# Supplementary Note: Side-Chain Replacements in a Nanobody Facing the Gly-Trp-Asn Loop of an HTH cro/C1-Type Domain

## The site and the starting design

The most distinctive residue of this site is a tryptophan, the only one in the target, held in a loop between a glycine and an asparagine. The target is the HTH cro/C1-type domain-containing protein from Anoxybacter fermentans; domains of this family typically bind DNA. The binder is a nanobody. All structures and binding effects described here are computed predictions; none has been measured.

Target sequence: MKVNLEKLKNFLEERGWNEVIFARKMDLDYSYVYRVMRGQRGVGIKFLTRLIKLCDQNKLNFRDFIYLE

Starting nanobody sequence: QVQLQESGGGLVQAGGSLRLSCAASGSIFNYRVMGWYRQAPGKQRELLASITYSGRTKYADSVKDRFTISRDNAKNTVYLQINSLKPEDTAVYYCNSAVILDDNSRDDYWGQGTQVTVSS

This is the structural model for those sequences.
């Protein structure tokens, strides 16, 4: 299971979120989010767990942001 | 002072065109979703078009073949080209800057509006 960063970026743009806002919504460190969104750091369990929470809180389907392998 | 400034409205005959402009400060333009709305007397304000910072657009079905939204990020300006105007397009047109925070929570800025009047 991998995160589709392109679809995630599109979601952020649809809401007008910059990465500072996104990091706050994810309750994650900005530097970590910055690197993940640029492919400079791998998506770990912490990021996935917080993305699931964000999706639940915003009534989003988590499956929309992942690759089906 | 005014954070969003619309211009380009006026009186136009049916079938005519106008180009609306909205100038904004960078703090309410950068990364935000920009939009154009209109409100006719006695009606609710309706979304016409929106554009993301990277340029992805959405349109209301009623206008999608006649209206074009664009943005110039270097000038902090959003435009609405409104073509083939009909008398039912008569309304005050508003510029909007938005961050959609959660379900029913938005951080919005609105301009004062510009009147578009389409004569038959």
């Amino acid at each position: 299971m991998k995160v589709n960063l392109e679809k995630l970026k599109n979601f952020l743009e649809e809401r007008g979120w910059n990465e500072v806002i996104f990091a706050r919504k994810m309750d994650l460190d900005y530097s970590y989010v910055y690197r993940v969104m640029r492919g400079q750091r791998g998506v770990g369990i912490k990021f996935l767990t917080r993305l699931i929470k964000l999706c639940d809180q915003n009534k989003l389907n988590f499956r929309d942001f992942i690759y089906l392998e | 002072q005014v954070q969003l400034q619309e211009s380009g409205g006026g009186l136009v005959q049916a079938g005519g065109s106008l180009r609306l402009s909205c100038a904004a400060s960078g703090s309410i333009f950068n990364y935000r979703v920009m939009g154009w709305y209109r409100q006719a007397p006695g009606k609710q304000r309706e979304l016409l078009a929106s554009i993301t910072y990277s340029g992805r657009t959405k349109y209301a079905d009623s206008v999608k073949d006649r209206f074009t939204i664009s943005r110039d990020n270097a000038k902090n300006t959003v435009y609405l080209q409104i073509n083939s105007l009909k008398p039912e397009d008569t309304a005050v047109y508003y510029c909007n800057s938005a961050v959609i925070l959660d379900d029913n929570s938005r951080d919005d800025y609105w301009g004062q509006g510009t009147q578009v009047t389409v004569s038959s």

Residues are numbered sequentially along each chain, not by an antibody scheme. On the target, the loop is Gly16, Trp17 and Asn18. Beside it, helices present Asn10, the acidic pair Glu13 and Glu14, then Arg15, Ile21 and Lys25, while Lys59 lies in another loop.

In the starting model, binder Tyr31 (CDR1) rests against Asn18. In CDR2, Thr52 lies against Glu13 and Glu14, Ser54 hydrogen-bonds to Glu13, Arg56 contacts Asn10 and forms a salt bridge with Glu14, and Lys58 forms another with Glu14. In CDR3, Val99 touches Gly16 and Ile21, Ile100 contacts Arg15 and makes backbone hydrogen bonds to Arg15 and Trp17, the Leu101 backbone bonds to Lys25, and Asp103 pairs with Lys59.

Each candidate below is built on the reference, the best design so far, and replaces it only if predicted to be better.

## Val33→Thr, Ile100→Asp, Leu101→Tyr

This candidate combines Val33→Thr in CDR1 with Ile100→Asp and Leu101→Tyr in CDR3. The predicted effect is strongly negative, and the starting design remains the reference. In the reference, Val33 lightly touches Glu13 through Gly16, Ile100 sits against Arg15, and the Leu101 backbone reaches Lys25. The candidate's model gives no reliable placement for the new residues. Exchanging a nonpolar isoleucine for a charged aspartate may contribute, but the three replacements cannot be separated.

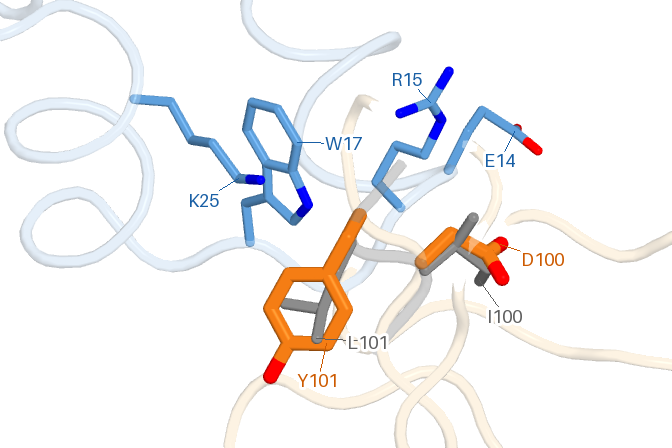
Ile100→Asp and Leu101→Tyr laid onto the earlier pose, with old side chains gray, new ones orange, and target Glu14, Arg15, Trp17 and Lys25 blue. The close-ups each come from a single predicted structure, whose polar contacts are dashed; a bond that most other predictions lack is treated as absent in the text.

## Arg32→Leu

Here a single CDR1 replacement, Arg32→Leu, exchanges a charged side chain for a nonpolar one. The predicted effect is strongly negative, so the reference is kept. Arg32 makes only a slight contact with target Gly16, and the position of Leu32 against the target is not predicted with confidence. So small a contact does not explain so large a loss.

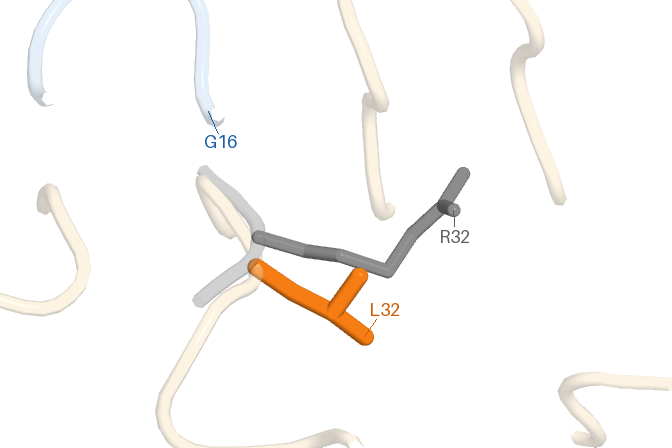
Arg32→Leu laid onto the earlier pose, beside target Gly16.

## Tyr31→Ile, Ala98→Ser, Leu101→Lys

Tyr31→Ile, Ala98→Ser and Leu101→Lys are made together. The predicted effect is again strongly negative, and nothing is carried forward. Tyr31 had rested against target Asn18, Ala98 had grazed Arg15 and Gly16, and the Leu101 backbone had bonded to Lys25; the new contacts cannot be read with any trust. One plausible factor is that Lys101 brings a positive charge towards the like-charged Lys25, though the other two replacements may matter as much.

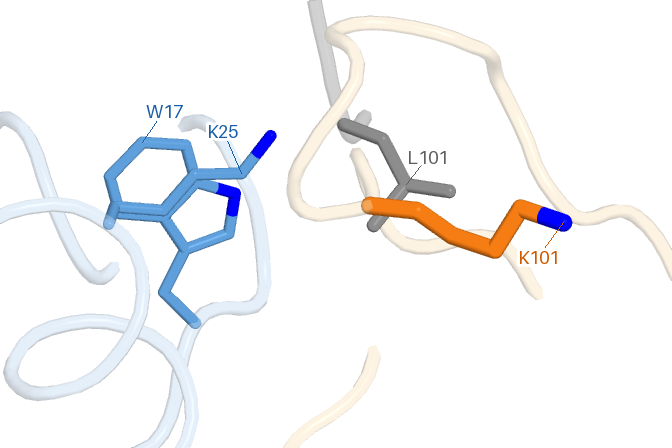
Leu101→Lys laid onto the earlier pose, near target Trp17 and Lys25.

## Tyr31→Thr, Thr52→Val, Asp103→Glu

This candidate joins Tyr31→Thr in CDR1, Thr52→Val in CDR2 and Asp103→Glu in CDR3. The predicted effect is strongly positive, and all three replacements enter the reference. The modelled contacts at these positions stay the same in kind: Thr31 still meets Asn18, Val52 still lies against Glu13 and Glu14, and Glu103 keeps the salt bridge with Lys59. They therefore do not explain the gain, which belongs to the set and not to any one member.

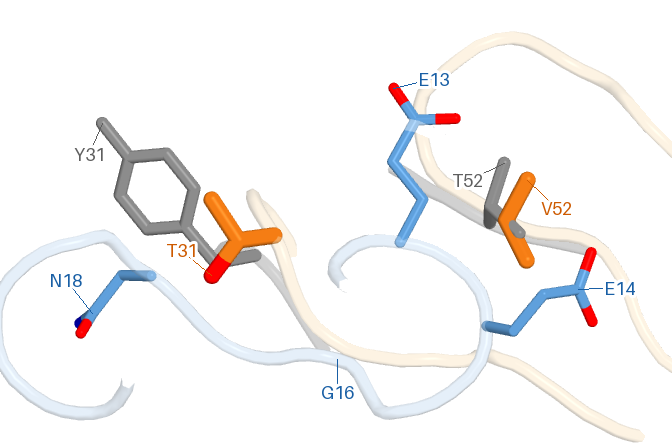
Thr52→Val and Tyr31→Thr, with target Glu13, Glu14, Gly16 and Asn18.

## Val52→Ile, Ser54→Val, Ile100→Thr

The new reference now receives Val52→Ile, Ser54→Val and Ile100→Thr. The predicted effect is strongly negative, and the reference stands. Before the change, Val52 lies against Glu13 and Glu14, Ser54 hydrogen-bonds to Glu13, and Ile100 contacts Arg15; afterwards, none of the three has a trustworthy modelled position. Nonpolar Val54 cannot offer the side-chain hydrogen bond that serine gives Glu13, which may be part of the cost, but this candidate does not divide the blame.

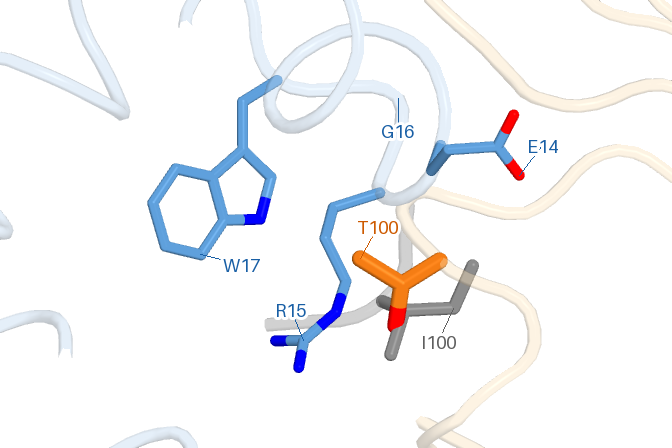
Ile100→Thr laid onto the earlier pose, with target Glu14, Arg15, Gly16 and Trp17.

## Val52→Arg

Val52→Arg, alone, places a positive charge at the CDR2 position facing target Glu13 and Glu14. The predicted effect is strongly negative, and valine stays. On charge alone, arginine might seem well suited to two glutamates, yet the model does not settle on a dependable pose that would show such pairing. Arginine is much larger than valine, and its bulk may be poorly tolerated here.

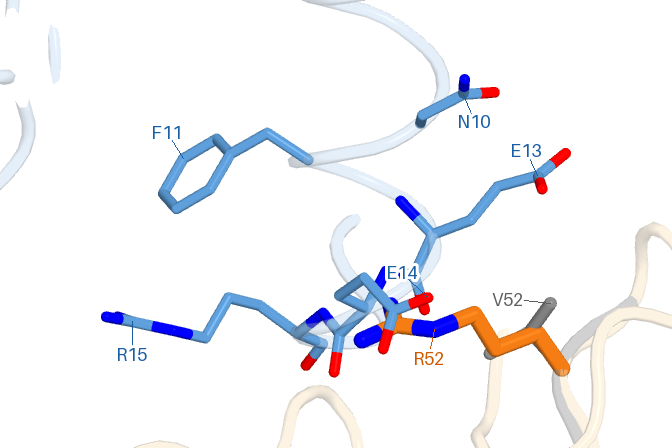
Val52→Arg laid onto the earlier pose, near target Asn10, Phe11, Glu13, Glu14 and Arg15.

## Ile100→Thr

Ile100→Thr is now tested by itself in CDR3. The predicted effect is strongly negative, so isoleucine is retained. This replacement alone is thus enough to bring a large predicted loss, whatever its former partners, Val52→Ile and Ser54→Val, may add. Ile100 rests against target Arg15 while its backbone bonds to Arg15 and Trp17; the contacts of Thr100 are not resolved. Threonine is smaller and more polar, so it probably fills this spot less well.

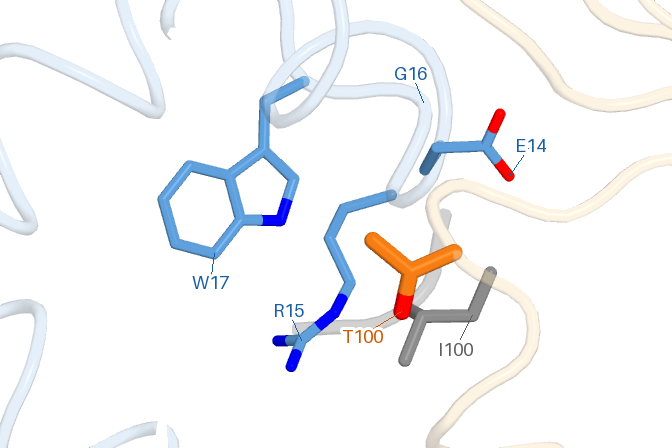
The single replacement Ile100→Thr laid onto the earlier pose, with target Glu14, Arg15, Gly16 and Trp17.

## Tyr53→Lys

Tyr53→Lys replaces an aromatic CDR2 side chain with a positively charged one. The predicted effect is positive, though smaller than that of the last accepted set, and Lys53 joins the reference. Tyr53 had no lasting contact with the target, whereas Lys53 lightly touches Glu13. Opposite charges may help, although the contact is slight. Elsewhere, binder Val99 gives up its contact with Gly16, so the gain does not come from a uniformly fuller interface.

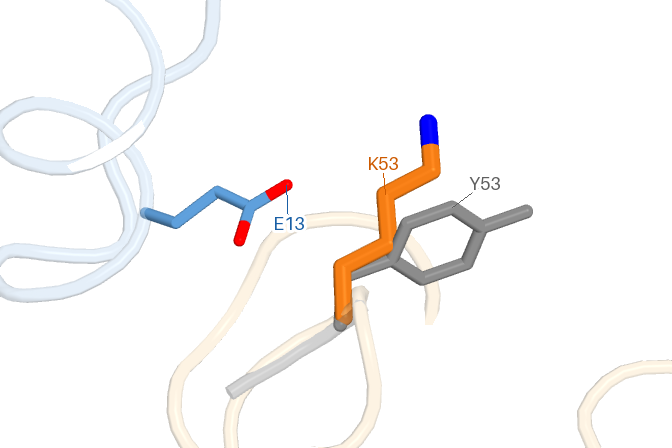
Tyr53→Lys beside target Glu13.

## Ile100→Phe

At the same CDR3 position as before, Ile100→Phe offers a larger, aromatic side chain. The predicted effect is strongly negative, and the reference is unchanged. Ile100 contacts target Arg15, with backbone hydrogen bonds to Arg15 and Trp17, while Phe100 has no position the model supports firmly. Since Phe100 is nonpolar too, polarity cannot be the whole story; its greater size is a likely difficulty.

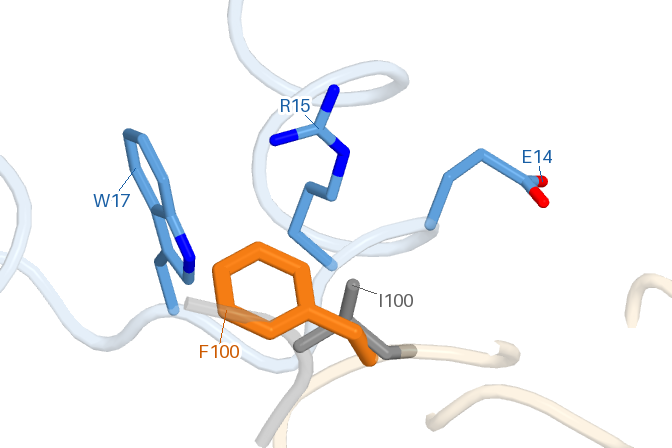
Ile100→Phe laid onto the earlier pose, with target Glu14, Arg15 and Trp17.

## Ser54→Asn, Ala98→Arg, Leu101→Pro

This candidate brings together Ser54→Asn in CDR2 and Ala98→Arg and Leu101→Pro in CDR3. The predicted effect is strongly negative, and none of the three is kept. The reference has Ser54 bonded to target Glu13, Ala98 brushing Arg15 and Gly16, and the Leu101 backbone bonded to Lys25. The replacements' own contacts remain uncertain. Arg98 would add positive charge close to Arg15, a possible source of repulsion, but its share of the loss is unknown.

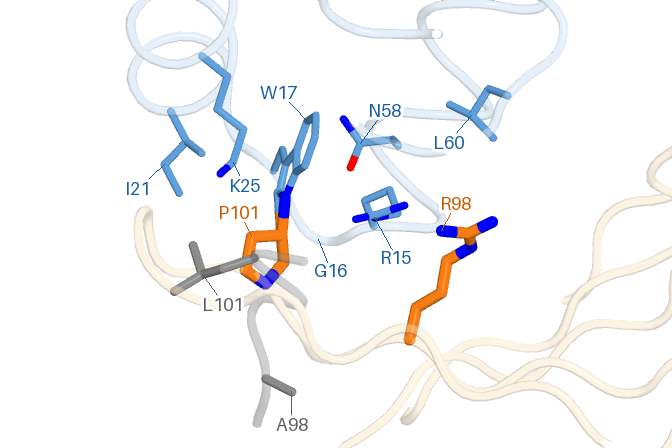
Leu101→Pro and Ala98→Arg, with target Arg15, Gly16, Trp17, Ile21 and Lys25 among the residues drawn.

## Ser54→Glu

Ser54→Glu changes a small polar CDR2 residue into a larger, negatively charged one. The predicted effect is strongly negative, and serine remains in the reference. Ser54 hydrogen-bonds to Glu13 of the target; for Glu54 no convincing arrangement emerges. The likely problem is charge, since two glutamates facing each other should repel.

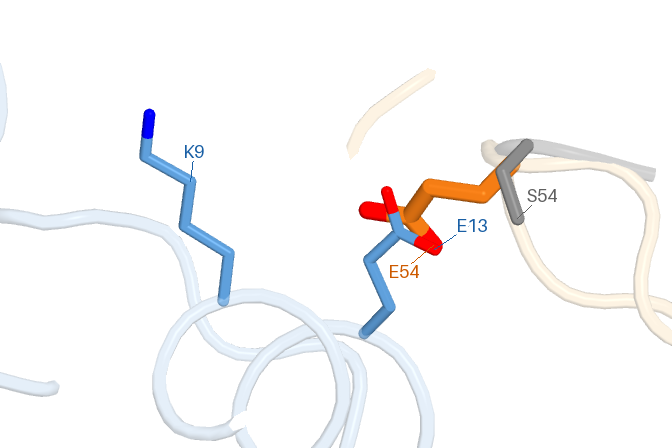
Ser54→Glu laid onto the earlier pose, near target Lys9 and Glu13.

## Val52→Trp

Val52→Trp puts a large aromatic side chain in CDR2. The predicted effect is negative, though less severely so than for Arg52, and Val52 is kept. Trp52 still lies against target Glu13 and Glu14 and even adds a side-chain hydrogen bond to the backbone of Glu14. Ser54 gains a backbone bond to Glu13, and Glu103 comes to rest against Lys59. Against these gains, binder Arg56 loses its hydrogen bonds and its packing with Asn10. Tryptophan's bulk may disturb its neighbor.

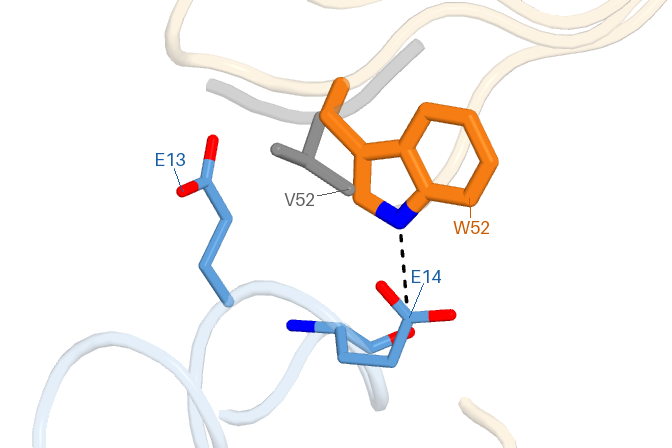
Val52→Trp with target Glu13 and Glu14.

## Thr31→Lys, Arg56→Lys, Leu101→Gly

Three replacements arrive together: Thr31→Lys, Arg56→Lys and Leu101→Gly. The predicted effect is strongly negative, and the reference holds. There, Thr31 meets target Asn18, the Leu101 backbone bonds to Lys25, and Arg56 makes hydrogen bonds to the side chain and backbone of Asn10 as well as salt bridges with Glu13 and Glu14. The replacements have no trustworthy contacts to compare. Lysine keeps arginine's charge but has less hydrogen-bonding capacity, which may matter at position 56; the data do not isolate it.

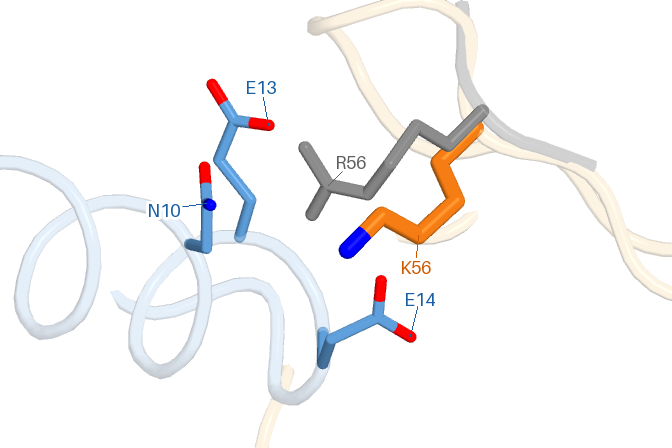
Arg56→Lys laid onto the earlier pose, with target Asn10, Glu13 and Glu14.

## Thr31→Asn, Val52→Thr, Glu103→Asp

Thr31→Asn, Val52→Thr and Glu103→Asp are combined, the last two restoring starting residues. The predicted effect is negative, and the reference keeps its own residues. Asn31 still touches target Asn18, and Thr52 still lies against Glu13 and Glu14, but Asp103 no longer holds Lys59. Aspartate is shorter than glutamate, so it may reach Lys59 less dependably, even though it did so in the starting model. The loss still belongs to the trio.

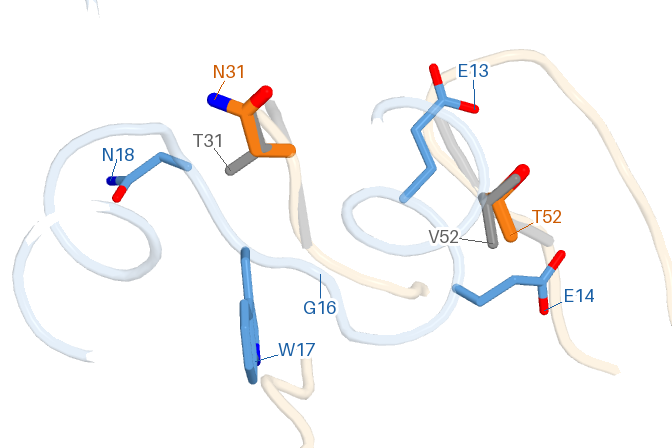
Val52→Thr and Thr31→Asn, with target Glu13, Glu14, Gly16, Trp17 and Asn18.

## Thr31→Arg, Ala98→Ser, Glu103→Asp

In this candidate, Thr31→Arg accompanies Ala98→Ser and Glu103→Asp. The predicted effect is strongly negative, so no replacement is adopted. The reference contacts at stake are Thr31 with Asn18, Ala98 lightly with Arg15 and Gly16, and Glu103 with Lys59. Their successors are not placed reliably. Arginine is far larger than threonine and may crowd the Asn18 contact, but no single replacement can be held responsible.

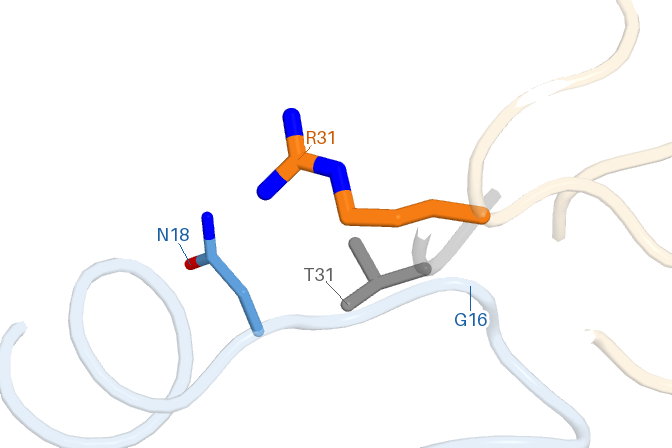
Thr31→Arg near target Gly16 and Asn18.

## Val33→Arg

Val33→Arg introduces a long, charged side chain in CDR1. The predicted effect is strongly negative, and valine is retained. Val33 lightly touches four successive target residues, Glu13, Glu14, Arg15 and Gly16, whereas Arg33 has no clear modelled footing. With so many neighbors close by, the added size is a probable burden.

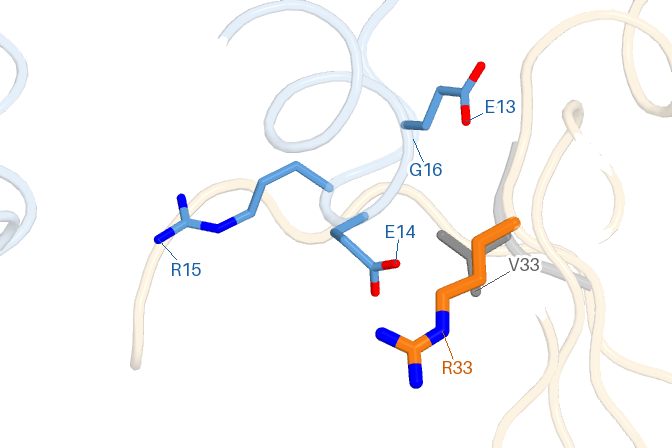
Val33→Arg with target Glu13, Glu14, Arg15 and Gly16.

## Val99→Gln

Val99→Gln exchanges a nonpolar CDR3 side chain for a polar one. The predicted effect is strongly negative, and the reference is preserved. Val99 rests against target Ile21; Gln99 instead contacts Gly16 and hydrogen-bonds to its backbone. The new bond evidently does not compensate in the prediction, perhaps because a nonpolar partner suits Ile21 better.

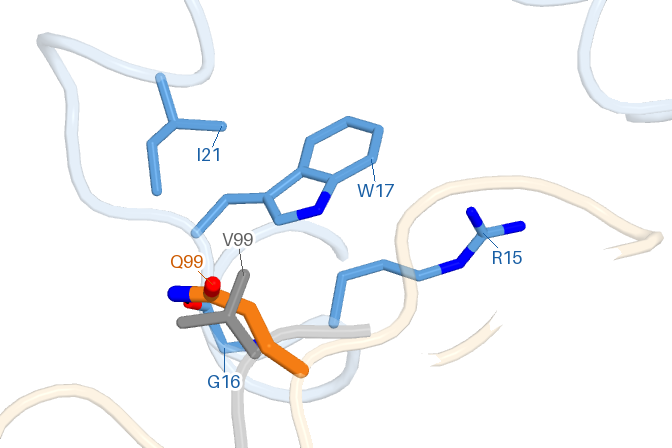
Val99→Gln with target Arg15, Gly16, Trp17 and Ile21.

## Thr31→Leu, Ser54→Gly, Arg56→Lys

This candidate unites Thr31→Leu, Ser54→Gly and Arg56→Lys. The predicted effect is negative, and the reference is retained. Leu31 still meets Asn18, and Gly54 bonds to Glu13 through its backbone in place of a side chain. Lys56 keeps the salt bridge with Glu14 but loses Glu13 and every contact with Asn10. Val99 regains Gly16, while Val52 loses Glu14. The reduced reach of Lys56 is a plausible contributor, not a proven one.

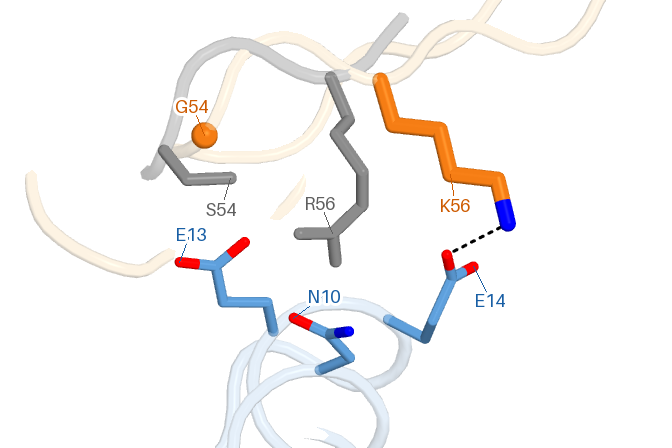
Arg56→Lys and Ser54→Gly, with target Asn10, Glu13 and Glu14.

## The final design

The best design overall is the reference carrying Tyr31→Thr, Thr52→Val, Tyr53→Lys and Asp103→Glu. Its predicted effect relative to the starting design is strongly positive, and confidence in its modelled interface is moderate.

Final nanobody sequence: QVQLQESGGGLVQAGGSLRLSCAASGSIFNTRVMGWYRQAPGKQRELLASIVKSGRTKYADSVKDRFTISRDNAKNTVYLQINSLKPEDTAVYYCNSAVILDENSRDDYWGQGTQVTVSS

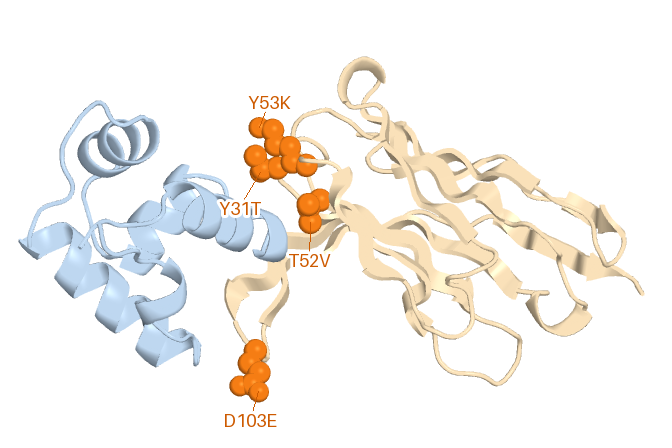
The whole final complex, with the target pale blue, the binder pale orange, and the side chains that differ from the start shown as orange spheres.

## What this target wants from a binder

The predictions favor a CDR3 with compact nonpolar residues at its center. Position 100 wants isoleucine beside target Arg15: threonine and phenylalanine each fail alone, and aspartate fails within a set. Position 99 favors valine against Ile21 over glutamine. At position 101, leucine is the safe choice while its backbone bonds to Lys25, but every alternative there was tried in company.

CDR2 should answer the acidic pair Glu13 and Glu14 with positive charge in the right places. Lys53 helps on its own, Arg56 also engages Asn10, and Lys58, never varied, pairs with Glu14. Both sets containing Lys56 are disfavored, which supports arginine without proving it. Positive charge is not welcome everywhere: position 52 favors small valine over arginine or tryptophan. Position 54 favors serine, and a negative charge there should be avoided.

In CDR1, the predictions favor keeping Arg32 and Val33. Thr31 belongs to a successful set, but its separate value is unknown. At position 103, an acidic residue suits Lys59, and glutamate looks preferable to aspartate, though only from combined replacements. Ala98 is best left alone for now, since every set that changes it does badly.